Fitting an antibody Fv to a (2Fe-2S)-binding protein from Pontibacterium

A loop rich in glycine and cysteine offers a binder little to grip except backbone and small side chains. On this (2Fe-2S)-binding protein from Pontibacterium, such a loop lies among both acidic and basic residues, so an antibody must cover a sparse surface while accommodating charges of either sign. Every structure and outcome described here comes from a computational model's picture of the interface, and none from an experiment.

The target sequence, possibly one domain of the protein, was: MTTSSPETAVNKAPIDKAVCICKKVRTNEFMAKITEHKAFTVDEARDVTGANTGCGACYETVEMLVAKAKAQSIA

The starting Fv was: VH: EVQLQQSGAELVKPGASVKLSCTASGFTFRDSFIHWVKQRPEQGLEWIGRIDPADGKTKYDPKFQGKATITADTSSNAAYLQLSSLTSEDTAVYFCARITERRSYWGQGTLVTVSS VL: DIVLTQSPASLAVSLGQRATISCRASESVDDGDDVLMHWYQQKPGQPPKLLIYRASFLSSGIPTRFSGSGSRTDFTLTINPVEADDVATYYCQQLADSSDAFGGGTKLEIK

In silico complex, binder last:
Amino acid sequence: MTTSSPETAVNKAPIDKAVCICKKVRTNEFMAKITEHKAFTVDEARDVTGANTGCGACYETVEMLVAKAKAQSIA
Amino acid sequence: EVQLQQSGAELVKPGASVKLSCTASGFTFRDSFIHWVKQRPEQGLEWIGRIDPADGKTKYDPKFQGKATITADTSSNAAYLQLSSLTSEDTAVYFCARITERRSYWGQGTLVTVSS
Amino acid sequence: DIVLTQSPASLAVSLGQRATISCRASESVDDGDDVLMHWYQQKPGQPPKLLIYRASFLSSGIPTRFSGSGSRTDFTLTINPVEADDVATYYCQQLADSSDAFGGGTKLEIK
């Protein structure tokens, strides 16, 4: 028996922000993919997610999230 | 420190081609796009195009399709702009730039003068 | 592709007064997230200098008298108070997956 309750329209979840406005890669998906593939450089993360391949603007966000995922993987 | 060093001024004849260079330092070259921007004397900025150095993929403003060719060489950390079939309308300063969501670094510009 | 229209093309403002420069996008640049609209200052013989990134964030080393605001299609650069060093041309820039664009520029002069 599952104890999970579904969310309702009255209870809005936080928006899962895009990593890159130019590519529609959401933060939760991005973090999951780079963690699963152990893609802990900007170049590797770009290869597995597609982030930072459109207009190239989101370098700093990708760099920060990659560093965060790498630090979490060591812990 | 991030630096984009551009090649020197060019004086060329109509109908010729020219290739400008932009050498990067202070960042991982293949991780950031390089943009090229034209500015005619006392005129505004015109975006020419950009290149992803990681895979060589480019995008151009339609105005520059067939005029401009952008390339990159990750072994030399350099991006290039080739301009073909030069006319007086191509006389301008050409900038390379690394532009991200939070930062903008520009080269010093290269003057190209097309003169008969 | 997005076209950016700046207004006015030129602007004369007294020292100590407020200057307001507009940039209008032909389509909304807001996709429910951050906006990739930058503002630049350019003086003769120099490359452009980044003032404001993502519509409203002040770039490092830029005085707080510069500010940016706006969303969707209408964006504004404000200089308050205007100082003599602000004589320059100002450009908006939008980044997108399809292409980038620059506004036509606004020349600021002291009257």

Numbering is sequential along each chain and follows no antibody scheme. H: and L: mark heavy and light chain residues, and target residues have no prefix. Each trial was made on, and compared with, the best design so far, called the template.

Trial 1. The replacements were H:D31N, L:V29Y and L:D97I. H:Asp31, in CDR-H1, lay against Val42 and Tyr59, close to the similarly charged Asp43. L:Val29 had no consistent contact, while L:Asp97, in CDR-L3, touched Cys22 and formed a salt bridge with Lys23. Predicted affinity was higher, and all three replacements entered the template. H:Asn31 kept the old contacts without the negative charge, L:Ile97 rested on Cys22, Lys23 and Gly54, and L:Tyr29 stayed clear of the target. Relief of repulsion with Asp43 is a plausible cause, though it was not isolated.

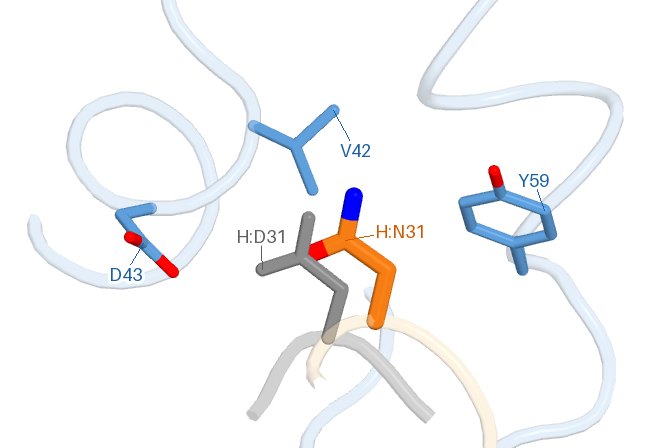
H:D31N is shown with Val42, Asp43 and Tyr59, with the old side chain gray, the new one orange and target residues blue. These views use one predicted model apiece and draw its polar contacts as dashes; the text goes by what most predictions agree on, which may be fewer bonds.

Trial 2. H:R30N, L:A96Y and L:I97T were combined. H:Arg30 formed a salt bridge with Asp43, L:Ala96 grazed Cys22 and Cys55, and L:Ile97 covered Cys22, Lys23 and Gly54. The variant ranked lower and was set aside. H:Asn30 scarcely reached Asp43, L:Tyr96 added no substantial contact, and L:Thr97 traded packing for a hydrogen bond to the Cys22 backbone. The lost salt bridge may have contributed.

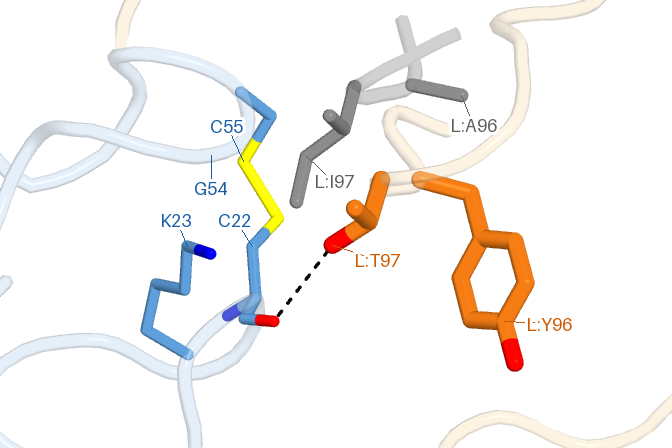
L:I97T and L:A96Y are shown with Cys22, Lys23, Gly54 and Cys55.

Trial 3. This trial made H:T28K, H:S32W and L:D34Y. H:Thr28 brushed Tyr59 and Glu63, H:Ser32 touched Tyr59, and L:Asp34 lay against Ile21 while pairing with Arg26. The predicted effect was strongly negative, so the template stood. H:Lys28 only skimmed Asp43. The aromatic rings met Tyr59 and Ile21 as their predecessors had, but the L:Asp34 salt bridge was gone, and H:Asn31 lost Val42 and its backbone hydrogen bond to Asn52. The bulky tryptophan may have disturbed its neighbor.

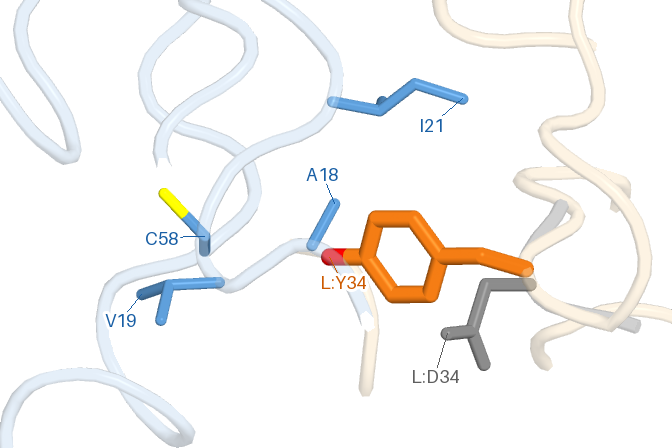
L:D34Y is shown with Ala18, Val19, Ile21 and Cys58, with the old binder laid onto the new pose.

Trial 4. H:R102S shortened a CDR-H3 residue that had only marginal contact with Glu60. The predicted effect was neutral, and the template was retained. Serine was equally peripheral, while H:Arg98 gained a salt bridge with Glu60. Nearby arginines probably made this one dispensable.

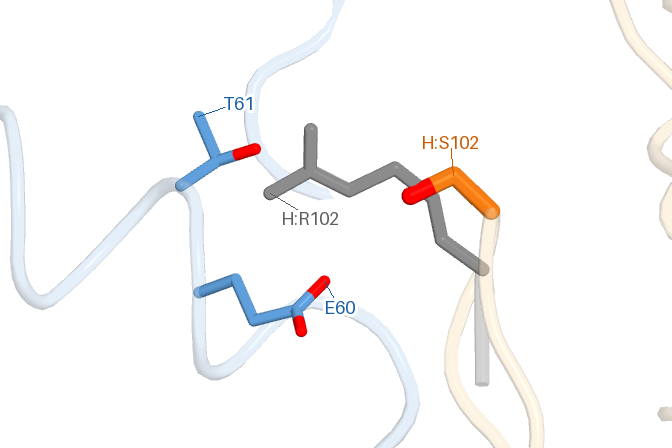
H:R102S is shown with Glu60 and Thr61.

Trial 5. H:D55N, H:E101Q and H:R102F removed three charges. H:Asp55 paired with Arg46, H:Glu101 lay on Ala57 and Cys58 with a backbone hydrogen bond to Ala57, and H:Arg102 grazed Glu60. The set was predicted to be tolerated, without displacing the template. H:Asn55 gave up the salt bridge, and H:Phe102 remained peripheral. H:Gln101 kept the old contacts and reached Ile21 and the Val19 backbone. Either these charges mattered little or gains offset losses.

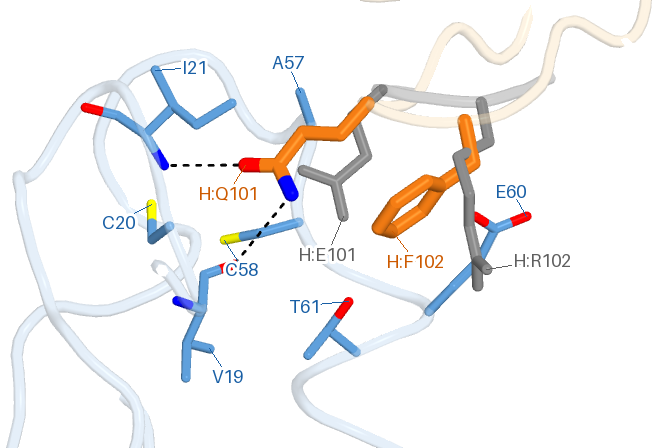
H:E101Q and H:R102F are shown with Val19, Cys20, Ile21, Ala57, Cys58, Glu60 and Thr61.

Trial 6. The replacements were H:F33Y, H:D52E and H:R103L. H:Phe33 covered the loop from Thr53 to Gly56, while H:Asp52 and H:Arg103 formed salt bridges with Arg46 and Glu60, respectively. Predicted affinity was much lower, and the variant was discarded. The binder could not be placed reliably, so no new contacts could be read. The added hydroxyl, the longer acid and the missing positive charge all remained possible causes.

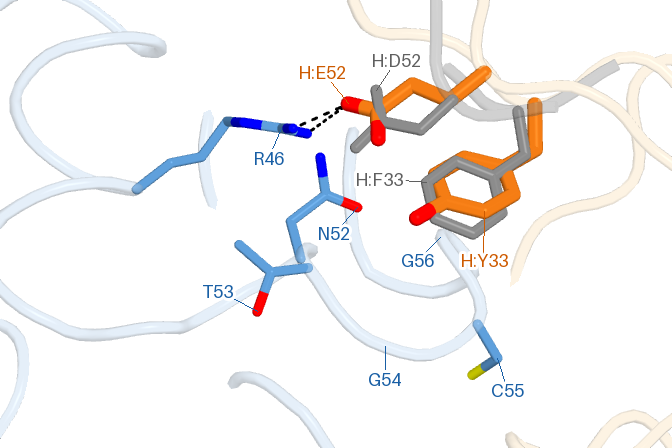
H:F33Y and H:D52E are shown with Arg46 and the stretch from Asn52 to Gly56.

Trial 7. H:R50Y changed a CDR-H2 residue that touched Cys55 and hydrogen-bonded to the Gly54 backbone. The variant ranked about level with the template and was not adopted. Tyrosine reproduced both interactions, although the binder settled differently and H:Asp55 lost Arg46. A long side chain with a hydrogen bond donor appeared sufficient, with or without charge.

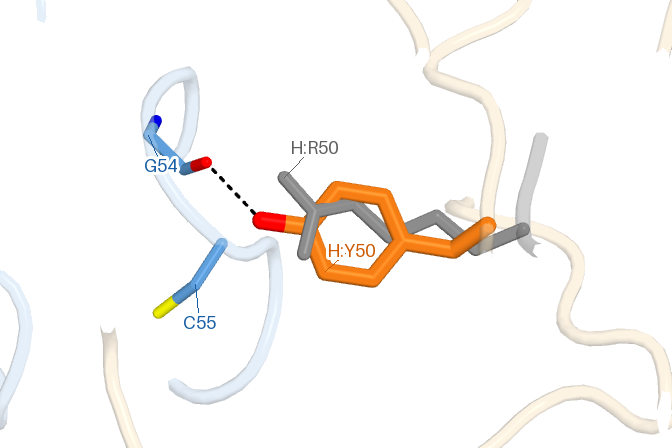
H:R50Y is shown with Gly54 and Cys55.

Trial 8. H:F33L alone replaced the ring lying across Thr53, Gly54, Cys55 and Gly56. It was predicted to be damaging, and phenylalanine stayed. Leucine reached only Cys55 and Gly56, and the bonds from H:Asn31 to Asn52 and from H:Asp55 to Arg46 disappeared. Glycine leaves the backbone exposed, and a flat ring probably fitted that surface better than a branched side chain.

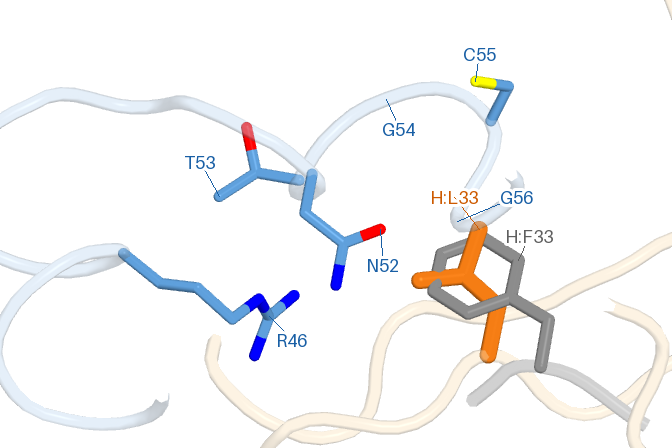
H:F33L is shown with Arg46 and the stretch from Asn52 to Gly56.

Trial 9. L:I97D restored the starting residue where isoleucine touched Cys22, Lys23 and Gly54. Predicted affinity was essentially unchanged, and the template kept isoleucine. Aspartate recovered the Lys23 salt bridge at the expense of packing against Cys22 and Gly54, apparently an even exchange. The gain in trial 1 therefore more likely came from H:D31N or L:V29Y, of which only the former touched the target.

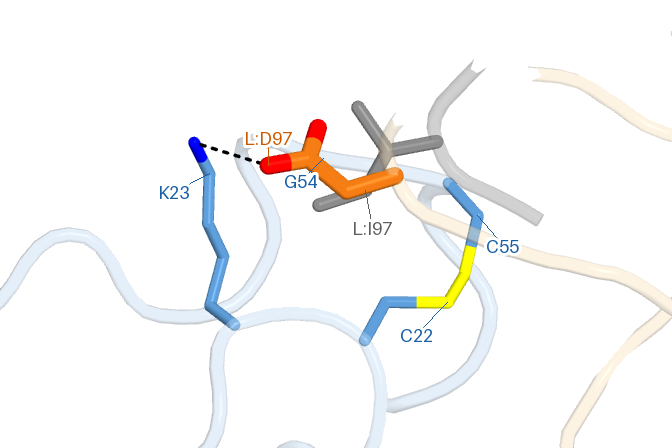
L:I97D is shown with Cys22, Lys23, Gly54 and Cys55.

Trial 10. H:N31I, H:D52Q and H:R102N were made together. H:Asn31 touched Val42 and Tyr59 and bonded through its backbone to Asn52, H:Asp52 paired with Arg46, and H:Arg102 brushed Glu60. The combination was predicted to be tolerated but was not carried forward. H:Ile31 kept those contacts and added Asp43 and Arg46, while H:Asn102 stayed marginal. H:Gln52 hydrogen-bonded to Arg46 and the Asn52 backbone, which may have compensated for the salt bridge.

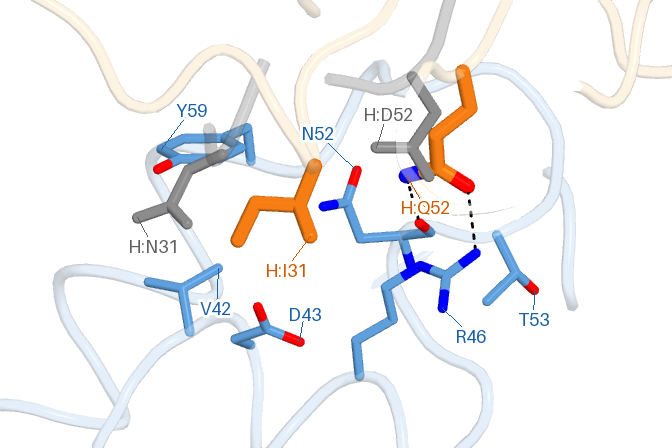
H:N31I and H:D52Q are shown with Val42, Asp43, Arg46, Asn52, Thr53 and Tyr59.

Trial 11. H:F33L was joined by L:L36W and L:L95M. H:Phe33 spanned Thr53 to Gly56, L:Leu36 touched Ile21, and L:Leu95 grazed Cys22, Cys55 and Ala57. The variant ranked lower, leaving the template in place. In an altered binding position, L:Trp36 extended to Ala57 and Cys58, and L:Met95 met Ala57. H:Leu33 again left Thr53 and Gly54 uncovered, and the extra light chain packing evidently did not make up for it.

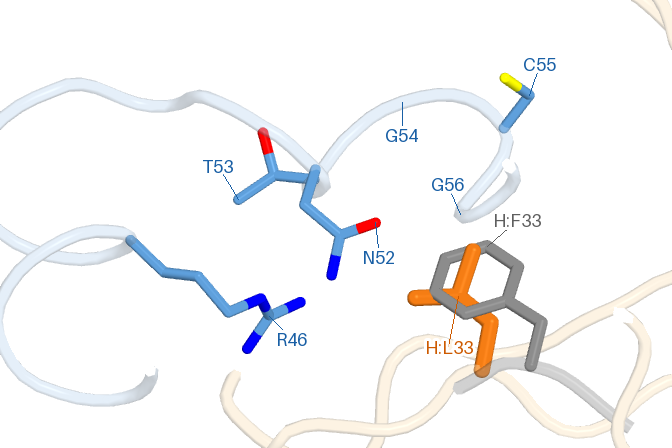
H:F33L is shown in this variant with Arg46 and the stretch from Asn52 to Gly56.

Trial 12. H:F33W enlarged the ring covering Thr53 to Gly56. The predicted effect was negative, and the replacement was dropped. Tryptophan touched the same residues, while H:Arg98 lost Tyr59 and L:Leu36 gained Ala57, so the contacts offered no clear explanation. Together with the leucine result, this suggested a need for the particular size and shape of phenylalanine.

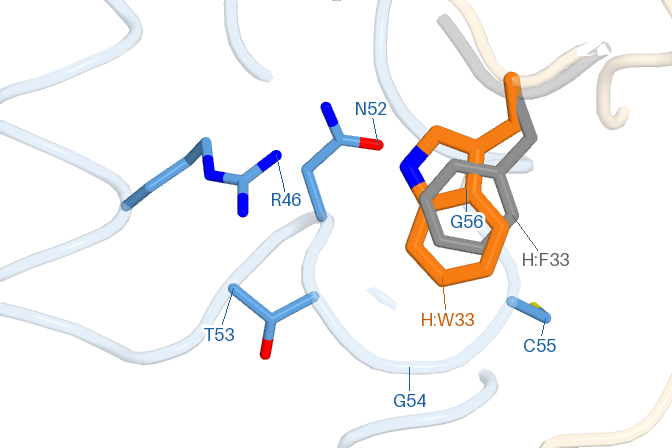
H:F33W is shown with Arg46 and the stretch from Asn52 to Gly56.

Trial 13. H:A54K lengthened a CDR-H2 residue that only just reached Arg46. It was predicted to be advantageous and became part of the template. Lysine formed salt bridges with Asp43 and Asp47 and a hydrogen bond to the Asp43 backbone. H:Asn31 now hydrogen-bonded to Asp43 and Arg46, giving up Asn52 and Tyr59. Asp43 and Asp47 lie one helical turn apart, and engaging both apparently outweighed the nearby positive charge of Arg46 and the loss of its salt bridge with H:Asp55.

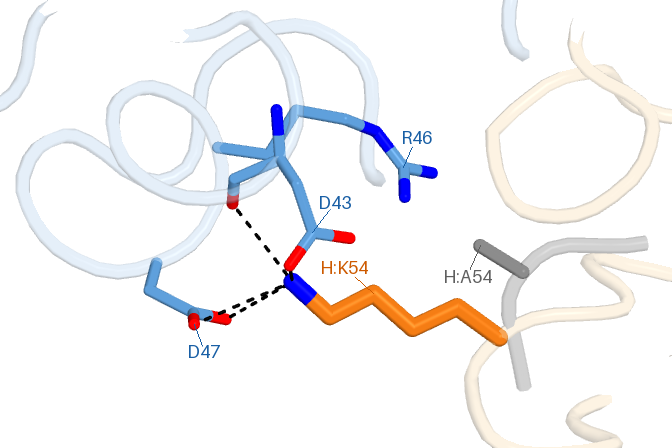
H:A54K is shown with Asp43, Arg46 and Asp47.

Trial 14. The replacements were H:R30K, H:H35Y and L:D33N. H:Arg30 paired with Asp43, H:His35 skimmed Cys55, and L:Asp33, in CDR-L1, bonded to Arg26 and the Ala18 backbone. Predicted affinity was lower, and none was kept. H:Lys30 preserved the salt bridge, though H:Asn31 lost its hydrogen bond to Asp43, and H:Tyr35 only grazed Gly56. L:Asn33 lost both partners and merely brushed Lys17, a plausible but unproven cause.

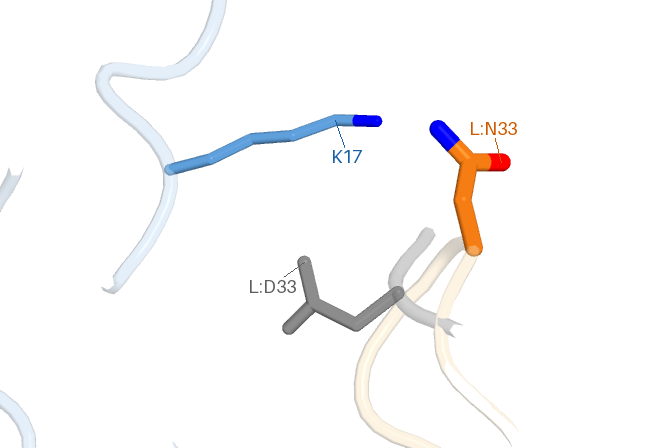
L:D33N is shown with Lys17, with the old binder laid onto the new pose.

Trial 15. H:E101K reversed the charge of a residue near Glu60 that lay on Ala57 and Cys58 and hydrogen-bonded to Thr61 and the Ala57 backbone. The predicted effect was negligible, so glutamate remained. Lysine kept these contacts and removed the repulsion, but formed no salt bridge. As with glutamine earlier, the backbone bond and side chain packing seemed to matter more than charge.

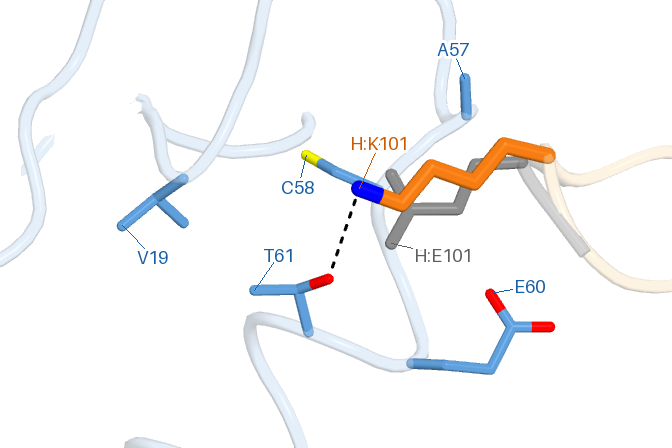
H:E101K is shown with Val19, Ala57, Cys58, Glu60 and Thr61.

Trial 16. H:R30G removed the side chain that formed a salt bridge with Asp43. It was predicted to be severely damaging and was rejected. Glycine made no lasting contact, and H:Asn31 lost its packing against Asp43 and its hold on Arg46. H:Asp55 regained Arg46, but this did not rescue the design. Arginine probably helped to anchor CDR-H1, and the flexibility of glycine may have added to the loss.

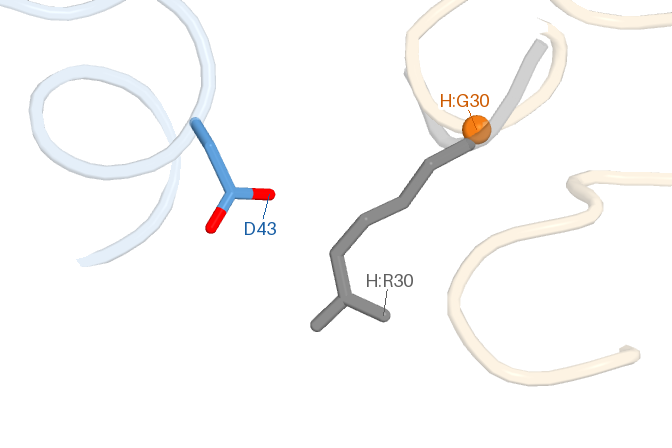
H:R30G is shown with Asp43.

Trial 17. H:R30K was combined with L:D31T and L:D33I. H:Arg30 paired with Asp43, L:Asp31 had no persistent contact, and L:Asp33 held Arg26 and the Ala18 backbone. The variant ranked lower than the template, which was kept. H:Lys30 retained the salt bridge, L:Thr31 touched Ile21, and L:Ile33 lay against Ala18 and Ile21. Nonpolar contact may have been a poor substitute for the bonds of L:Asp33. However, trial 14 also contained H:R30K and also lost the bond from H:Asn31 to Asp43, so lysine could share the blame.

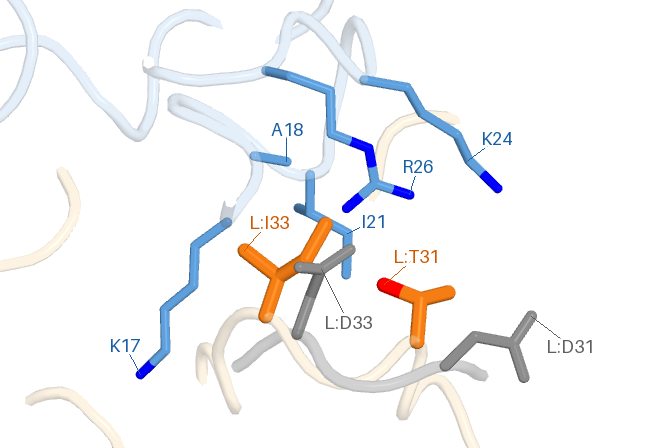
L:D33I and L:D31T are shown with Lys17, Ala18, Ile21, Lys24 and Arg26.

Trial 18. This trial made H:N31D, H:F33K and L:G32R. H:Asn31 touched Val42 and hydrogen-bonded to Asp43 and Arg46, H:Phe33 covered Thr53 to Gly56, and L:Gly32 grazed Lys17. Predicted affinity was far lower, and the template was unchanged. No trustworthy binding arrangement emerged. Judged from the template, the replacements put an acid beside Asp43, a charge on the uncharged loop and a base near Lys17, any of which could have been unfavorable.

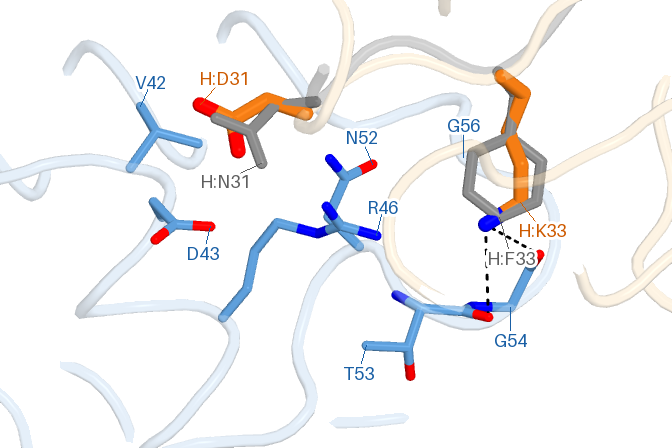
H:N31D and H:F33K are shown with Val42, Asp43, Arg46, Asn52, Thr53, Gly54 and Gly56.

The best design was the template from trial 13, carrying H:D31N, H:A54K, L:V29Y and L:D97I. Its predicted affinity was much higher than that of the starting Fv, and its interface was modelled with moderate confidence.

Its sequence was: VH: EVQLQQSGAELVKPGASVKLSCTASGFTFRNSFIHWVKQRPEQGLEWIGRIDPKDGKTKYDPKFQGKATITADTSSNAAYLQLSSLTSEDTAVYFCARITERRSYWGQGTLVTVSS VL: DIVLTQSPASLAVSLGQRATISCRASESYDDGDDVLMHWYQQKPGQPPKLLIYRASFLSSGIPTRFSGSGSRTDFTLTINPVEADDVATYYCQQLAISSDAFGGGTKLEIK

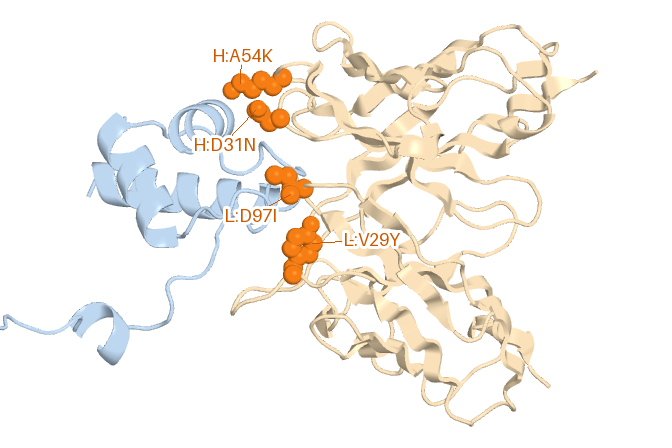
The whole final complex is shown with the target pale blue, the binder pale orange and the side chains that differ from the start as orange spheres.

For this target, the predictions favor phenylalanine at H:33 across Thr53 to Gly56, and positive side chains facing the acidic helix: arginine at H:30 for Asp43, and lysine at H:54 for Asp43 and Asp47. Less directly, they favor an uncharged residue at H:31 and an aspartate at L:33 for Arg26. They allow more freedom elsewhere, accepting arginine or tyrosine at H:50 to bond with the Gly54 backbone, long side chains of either charge at H:101, isoleucine or aspartate at L:97, and varied residues at H:102. They argue against changing the ring at H:33 or removing the side chain at H:30 and, on the weaker evidence of combined replacements, against placing an acid next to Asp43 or trading the CDR-L1 salt bridges for nonpolar contact.